Engineer: The target is a 2'-5' RNA ligase family protein from Actinomycetes.

Target sequence: MTRPSTSAPWPGHSALVVPVPELERLVRARHEHYDPAYRSTDPRFAHAHITVLAPFIGPDDLLKADPVITHIASQTMAFDYELTRVATFPNGIIHVVPEPAGRFRELTAALSRAFPRFVPYAGIFGPGPESIVPHLTVDAVGPDVDELVVRRWVQPLMPVRARAERLQLSWYEPNACRTLRSWLLSRG

Starting binder: MRRKYELIKISEDTYVLRIRRSLSEEEILRIIEEVLKKMPDFEIEEVDFDLTPFFIFIELKRRR

The predicted pose of the binder on its target:
Amino acid sequence: MTRPSTSAPWPGHSALVVPVPELERLVRARHEHYDPAYRSTDPRFAHAHITVLAPFIGPDDLLKADPVITHIASQTMAFDYELTRVATFPNGIIHVVPEPAGRFRELTAALSRAFPRFVPYAGIFGPGPESIVPHLTVDAVGPDVDELVVRRWVQPLMPVRARAERLQLSWYEPNACRTLRSWLLSRG
Amino acid sequence: MRRKYELIKISEDTYVLRIRRSLSEEEILRIIEEVLKKMPDFEIEEVDFDLTPFFIFIELKRRR
């Protein structure tokens, strides 16, 4: 019997994300459904988001990381994208697919070069940032949920025409989920 | 009130074990051991800590 590696922090962890306010109410409800301790009272917190780098730093490292992320954000033009379809990963995670994916991958690549200690998703999608599959997690396959159910939930909202305008550092801790910092992307 | 973990059948050859991330590391490892003991024909294919904030997802695949 093989035990998994001990790569995840306890109790807290973070992700660098692009907020997707258009799906916020839906995703927040799903988080609350599964674990109310992970619903945030922070009005800036993005329950609905597209992750660009996770796992990432803790709060004590933010002061040092801030100028690096500020620079990357200033060099990254804000961009439009669409959310049009629902898909399911082999592990049952049901998500909405952003299109085009390339700008999200480029952002992950830039962040990964600047923070080489932090491998995107611990390498689960393969080597390097080009293997990343950008996505917005809605739910997971379970007794009462499958891809068809999720399609019904999102259908009234689709297509979503959205704009990636900022990065946020989200901190996840039971009863204390919050946004640690926000950075605007460049406006052309 | 909520279960600590769930074992979800994806297909005949694939299960997903999802465990609440808020549990202690010791308890998470104990759950994994207990489940694998009951499923000797399966092995861990992949572990994901980051696709949801509140669950660890462990993909179990039938041994060849």
């Amino acid at each position: 019997m093989t035990r998994p590696s001990t790569s995840a922090p306890w109790p807290g962890h973070s992700a660098l994300v692009v907020p997707v306010p258009e799906l916020e109410r839906l995703v927040r409800a799903r988080h609350e459904h599964y674990d109310p301790a992970y619903r945030s009272t922070d009005p800036r917190f993005a329950h609905a988001h597209i992750t660009v780098l996770a796992p990432f730093i803790g709060p004590d490292d933010l002061l040092k990381a801030d100028p690096v992320i500020t620079h990357i954000a200033s060099q990254t033009m804000a961009f439009d994208y669409e959310l049009t379809r629902v898909a399911t990963f082999p592990n049952g995670i049901i998500h909405v697919v952003p299109e085009p994916a390339g700008r999200f991958r480029e952002l992950t690549a830039a962040l990964s070069r600047a923070f080489p200690r932090f491998v995107p998703y611990a390498g689960i999608f393969g080597p390097g940032p080009e293997s990343i599959v950008p996505h917005l997690t809605v739910d997971a396959v379970g007794p009462d949920v499958d891809e068809l159910v999720v399609r019904r939930w999102v259908q009234p909202l689709m297509p979503v025409r959205a704009r990636a305008e900022r990065l946020q550092l989200s901190w996840y801790e039971p009863n204390a989920c919050r946004t640690l910092r926000s950075w605007l992307l460049s406006r052309g | 009130m909520r279960r600590k973990y769930e074992l979800i059948k994806i297909s005949e050859d694939t299960y997903v074990l999802r465990i609440r991330r808020s549990l202690s590391e010791e308890e998470i490892l104990r759950i994994i051991e207990e489940v694998l003991k009951k499923m000797p024909d399966f092995e861990i294919e992949e572990v994901d800590f980051d696709l949801t904030p509140f669950f660890i997802f462990i993909e179990l695949k039938r041994r060849r």

Analyst: All structures and binding effects here are computed by a prediction model rather than measured.

Engineer: What does V47I do, in the binder's third strand?

Analyst: Val47 has no consistent contact with the target. Predicted affinity is about the same after the replacement, so the starting design stays the baseline. Ile47 only grazes the target's Ile124, probably too lightly to matter.

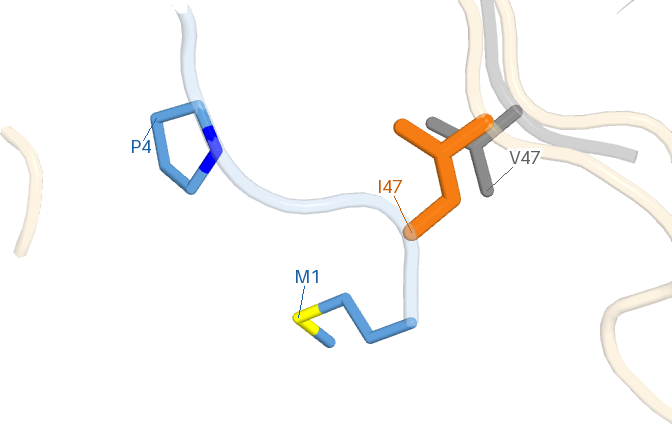
V47I near the target's Met1 and Pro4, with the old side chain gray, the new one orange and target residues blue. Dashes in these pictures mark polar contacts in a single prediction; the text goes by what most predictions agree on, which may be fewer bonds.

Engineer: In the binder's second strand, Arg18 hydrogen-bonds to the backbone of the target's Val141. What about R18L?

Analyst: Predicted affinity is far lower, and the binder cannot be placed with confidence. Leucine's side chain cannot donate a hydrogen bond, a plausible cause, though the uncertain pose leaves that open.

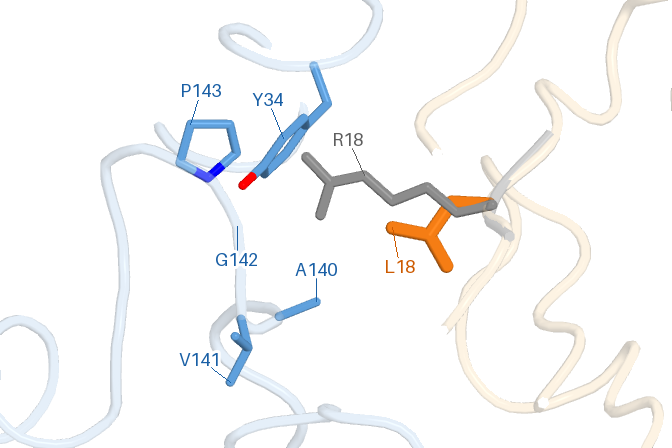
R18L laid onto the baseline's pose, with the target's Tyr34, Ala140, Val141, Gly142 and Pro143.

Engineer: And F54Y? The binder's loop residue Phe54 lies against the target's His31, Tyr34 and Tyr38.

Analyst: The two designs are about level by the score. Tyr54 keeps those partners, and the binder's Phe49 gains contact with the target's Pro4. The ring seems to do the work, with or without a hydroxyl.

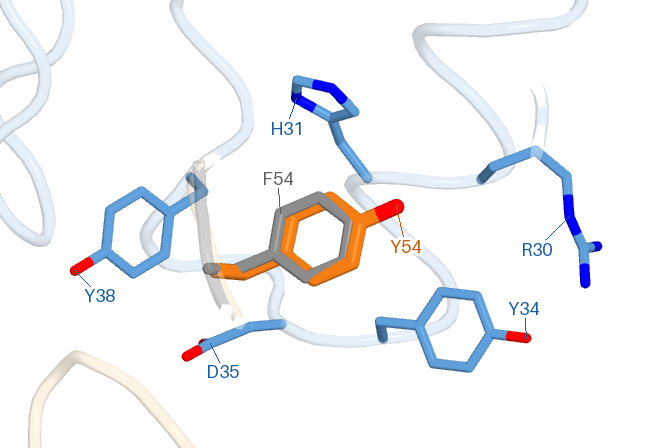
F54Y among the target's Arg30, His31, Tyr34, Asp35 and Tyr38.

Engineer: What happens with V47F, a ring where the binder's valine has no regular partner?

Analyst: It is expected to leave affinity much as it is. Phe47 brushes the target's Ile124, while the binder's Asp48 loses touch with that residue. Extra bulk apparently finds little to fill.

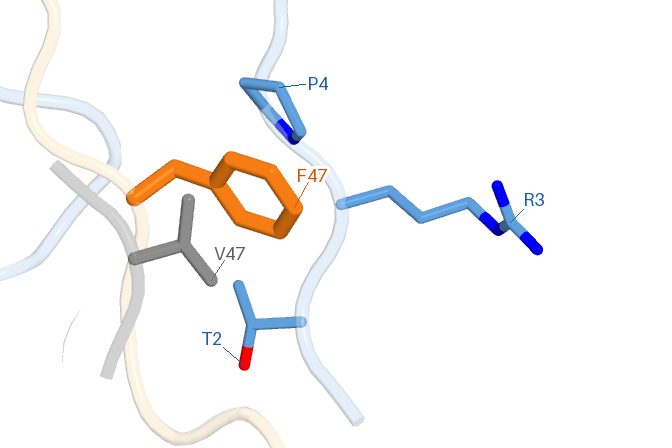
V47F beside the target's Thr2, Arg3 and Pro4.

Engineer: Next door, the binder's Asp48 rests against the target's Ile124. How does D48K fare?

Analyst: It is expected to reduce affinity. Lys48 still reaches Ile124, and the binder's Glu6 picks up the target's Pro143. But the binder's Asp50 and Leu51 lose the target's Tyr121, and Leu51 loses its backbone hydrogen bond to Thr137. A longer, oppositely charged side chain may unsettle the adjoining loop.

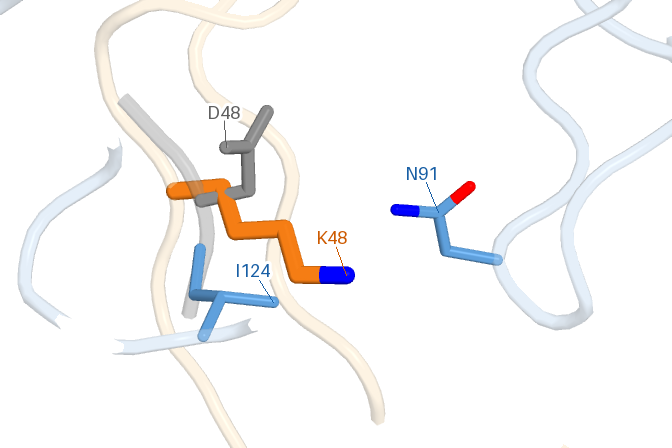
D48K with the target's Asn91 and Ile124.

Engineer: Arg20, in the binder's second strand, forms a salt bridge with the target's Asp35 and a hydrogen bond to the Tyr34 backbone. What follows from R20N?

Analyst: That design is far inferior by the score. Asn20 holds on to neither partner, likely because it lacks arginine's reach and positive charge.

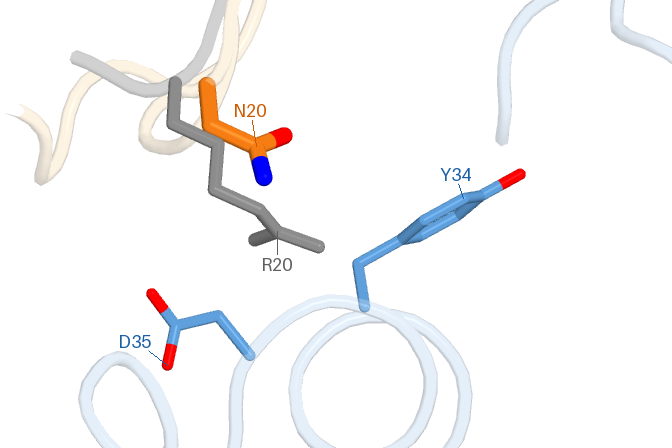
R20N facing the target's Tyr34 and Asp35.

Engineer: How about I28Q in the binder's helix, where isoleucine leans on the target's Trp10?

Analyst: Predicted affinity hardly moves. Gln28 gives up the contact, which suggests that this hydrophobic touch contributes little.

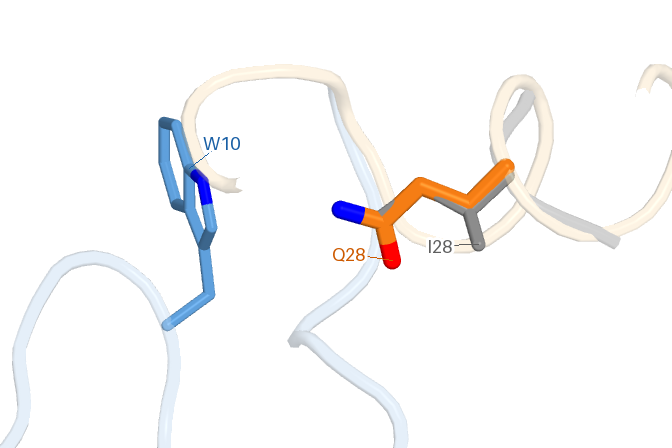
I28Q next to the target's Trp10.

Engineer: Thr14, in the binder's second strand, has no lasting target contact. What does T14F bring?

Analyst: Predicted affinity is higher, and this design becomes the baseline. Phe14 settles against the target's Asn91, and the binder's Glu59 now touches and hydrogen-bonds to the same residue. The broad ring probably covers loop surface that threonine cannot reach.

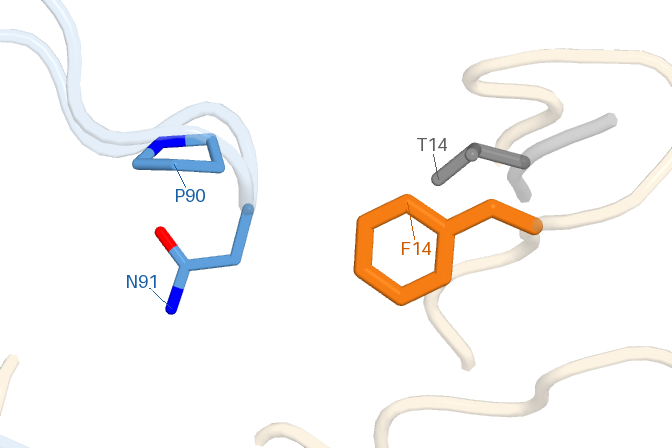
T14F beside the target's Pro90 and Asn91.

Engineer: And E26L, at a binder helix position with no regular target partner?

Analyst: No real change in affinity is expected, so it is not kept. Leu26 finds no partner either, and a new contact between the binder's Arg2 and the target's Pro36 seems to count for little.

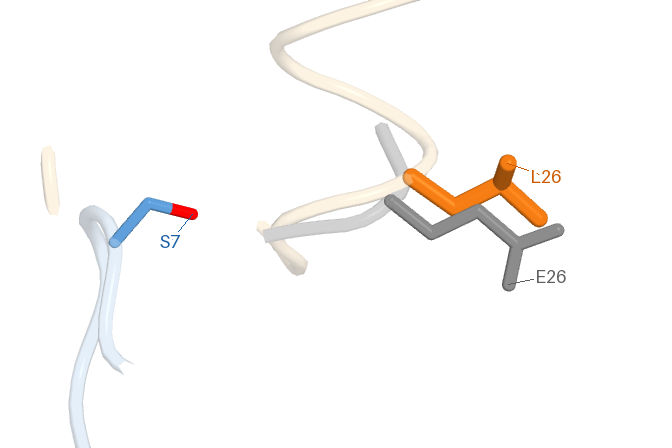
E26L with the target's Ser7.

Engineer: The binder's loop residue Pro53 sits against the target's His31 and Tyr172. What does P53G do?

Analyst: It is expected to reduce affinity sharply. Gly53 only skims the target's Tyr38 and Tyr172, and the pose shifts. Despite new contacts elsewhere, the binder's Phe14, Asp50 and Leu51 lose the target's Asn91, Ala54 and Ile93, respectively. Proline likely both fills this aromatic niche and stiffens the loop.

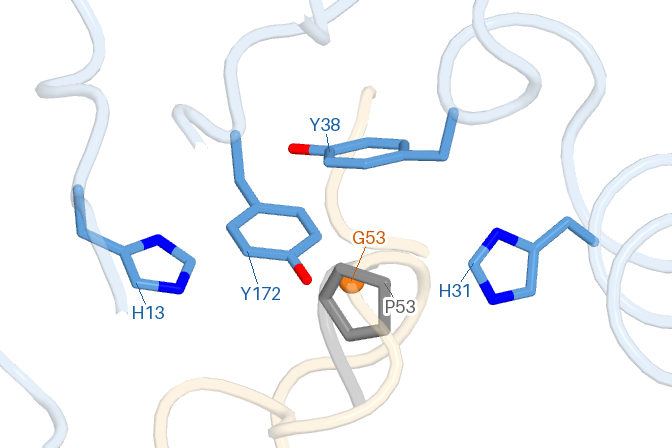
P53G among the target's His13, His31, Tyr38 and Tyr172.

Engineer: In the same binder loop, Thr52 lightly touches the target's Ile93 and Thr137. What about T52M?

Analyst: Predicted affinity is far higher, making this the new baseline. Met52 lies against the target's Tyr34, Ile93 and Asp139, so its long, flexible, nonpolar side chain probably fills space that threonine leaves empty. The binder's Arg21 also gains contact with the target's Trp10, and hydrogen bonds involving the backbone at Trp10 and Pro11.

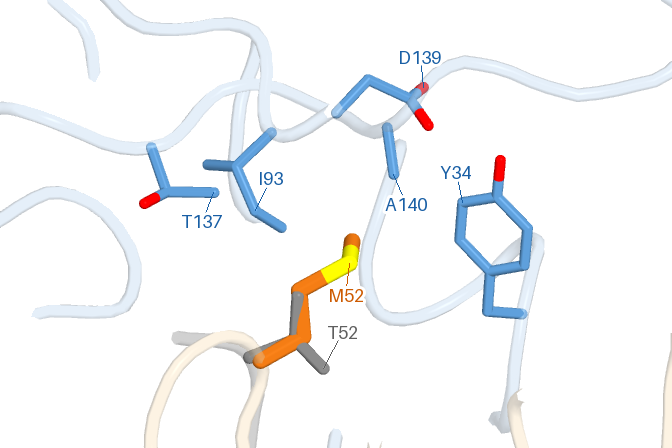
T52M with the target's Tyr34, Ile93, Thr137, Asp139 and Ala140.

Engineer: What if V47I and L51V come together? The binder's Val47 has no stable partner, while its loop residue Leu51 contacts the target's Ile93 and Tyr121.

Analyst: The pair is superior by the score, and both enter the baseline. Ile47 meets the target's Met1, and Val51 keeps Ile93, though it and the binder's Asp50 lose Tyr121. The binder's Glu6, Ile10 and Glu25 gain the target's Pro143, Val141 and Arg3, respectively. The binder may sit more snugly, but neither replacement can claim the credit: V47I alone was neutral on an earlier baseline, and L51V has no separate test.

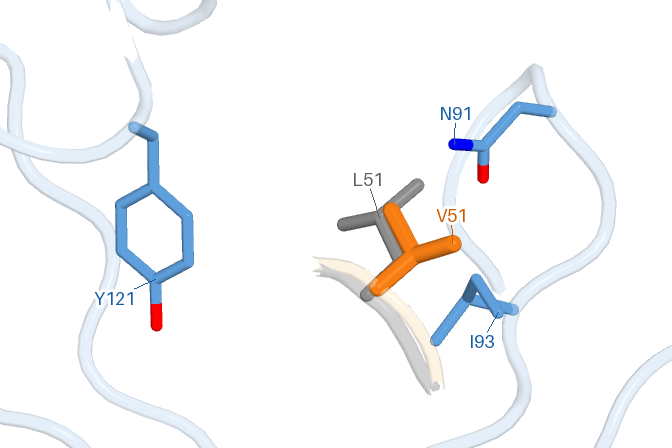
L51V with the target's Asn91, Ile93 and Tyr121.

Engineer: Val16, in the binder's second strand, rests on the target's Asn91. How does V16R do?

Analyst: Predicted affinity is much lower. Arg16 hydrogen-bonds to the backbone of the target's Asn91 and Val141, yet the binder's Arg21 loses its hold on Trp10 and Pro11. Accommodating the large, charged side chain may cost more elsewhere than its new bonds return.

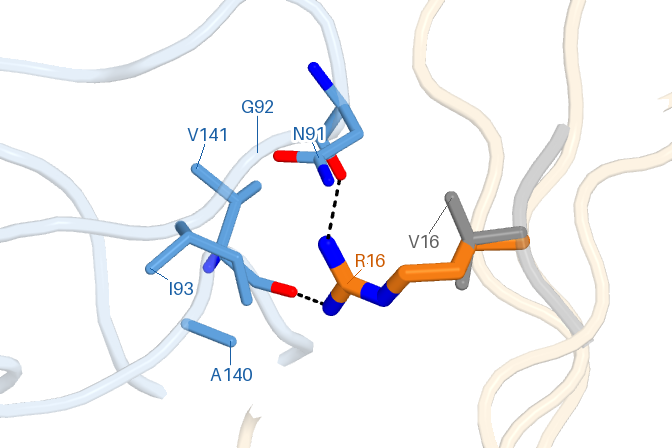
V16R among the target's Asn91, Gly92, Ile93, Ala140 and Val141.

Engineer: What about F54Y on this baseline, where the binder's Phe54 touches the target's His31, Tyr34, Asp35 and Tyr38?

Analyst: Predicted affinity is essentially unchanged, and phenylalanine stays. Tyr54 retains those partners. Among small rearrangements, the binder's Met52 trades the target's Tyr34 for Ala140. Again, either ring appears to serve.

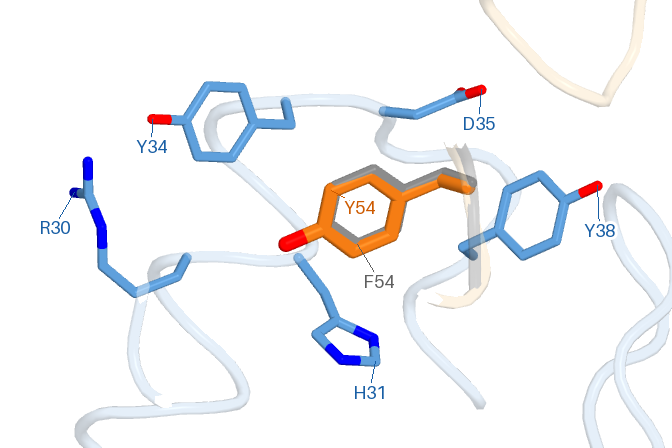
F54Y with the target's Arg30, His31, Tyr34, Asp35 and Tyr38.

Engineer: And P53K with E59P? The binder's Pro53 touches the target's His31, Tyr38 and Tyr172, and its backbone hydrogen-bonds to His13. Glu59, in the binder's fourth strand, touches and hydrogen-bonds to the target's Asn91.

Analyst: Together they are expected to reduce affinity greatly. Lys53 keeps Tyr172 and hydrogen-bonds to the target's His49, but loses proline's other partners. Pro59 lets go of Asn91, and the binder's Glu25 loses a salt bridge to the target's Arg3. Removing the loop proline may hurt, as with glycine, and a new proline may disrupt the strand, but their effects cannot be separated.

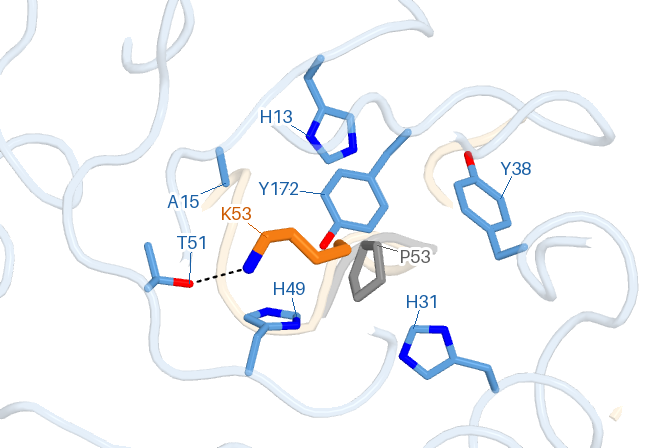
P53K among the target's His13, Ala15, His31, Tyr38, His49, Thr51 and Tyr172.

Engineer: Which design is best overall?

Analyst: The one carrying T14F, V47I, L51V and T52M. Its predicted affinity is far higher than the starting design's, and its interface is modelled with confidence.

Final binder: MRRKYELIKISEDFYVLRIRRSLSEEEILRIIEEVLKKMPDFEIEEIDFDVMPFFIFIELKRRR

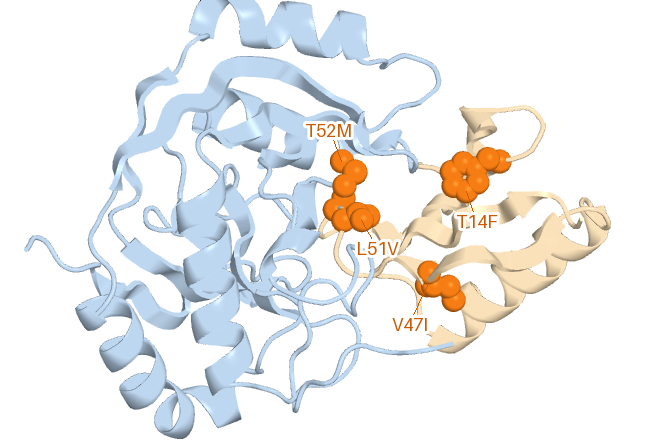
The final complex, with the target pale blue, the binder pale orange and the side chains that differ from the start as orange spheres.

Engineer: So what does this target want from a binder?

Analyst: The predictions favor a loop that fits closely against the target's His31, Tyr34, Tyr38 and Ile93: a long nonpolar side chain such as methionine at binder position 52, proline at 53, and phenylalanine or tyrosine at 54. Around the target's Asn91, they favor a ring at binder position 14 and compact valine at 16. They also favor arginine at 20, facing the target's Asp35, and at 18, although its hydrogen bond to Val141 is not evident in the final model. Ile47 and Val51 are supported as a pair.

Binder positions 26 and 28 look tolerant. The predictions argue against leucine at 18, asparagine at 20, glycine at 53, lysine at 48, arginine at 16, and lysine at 53 combined with proline at 59.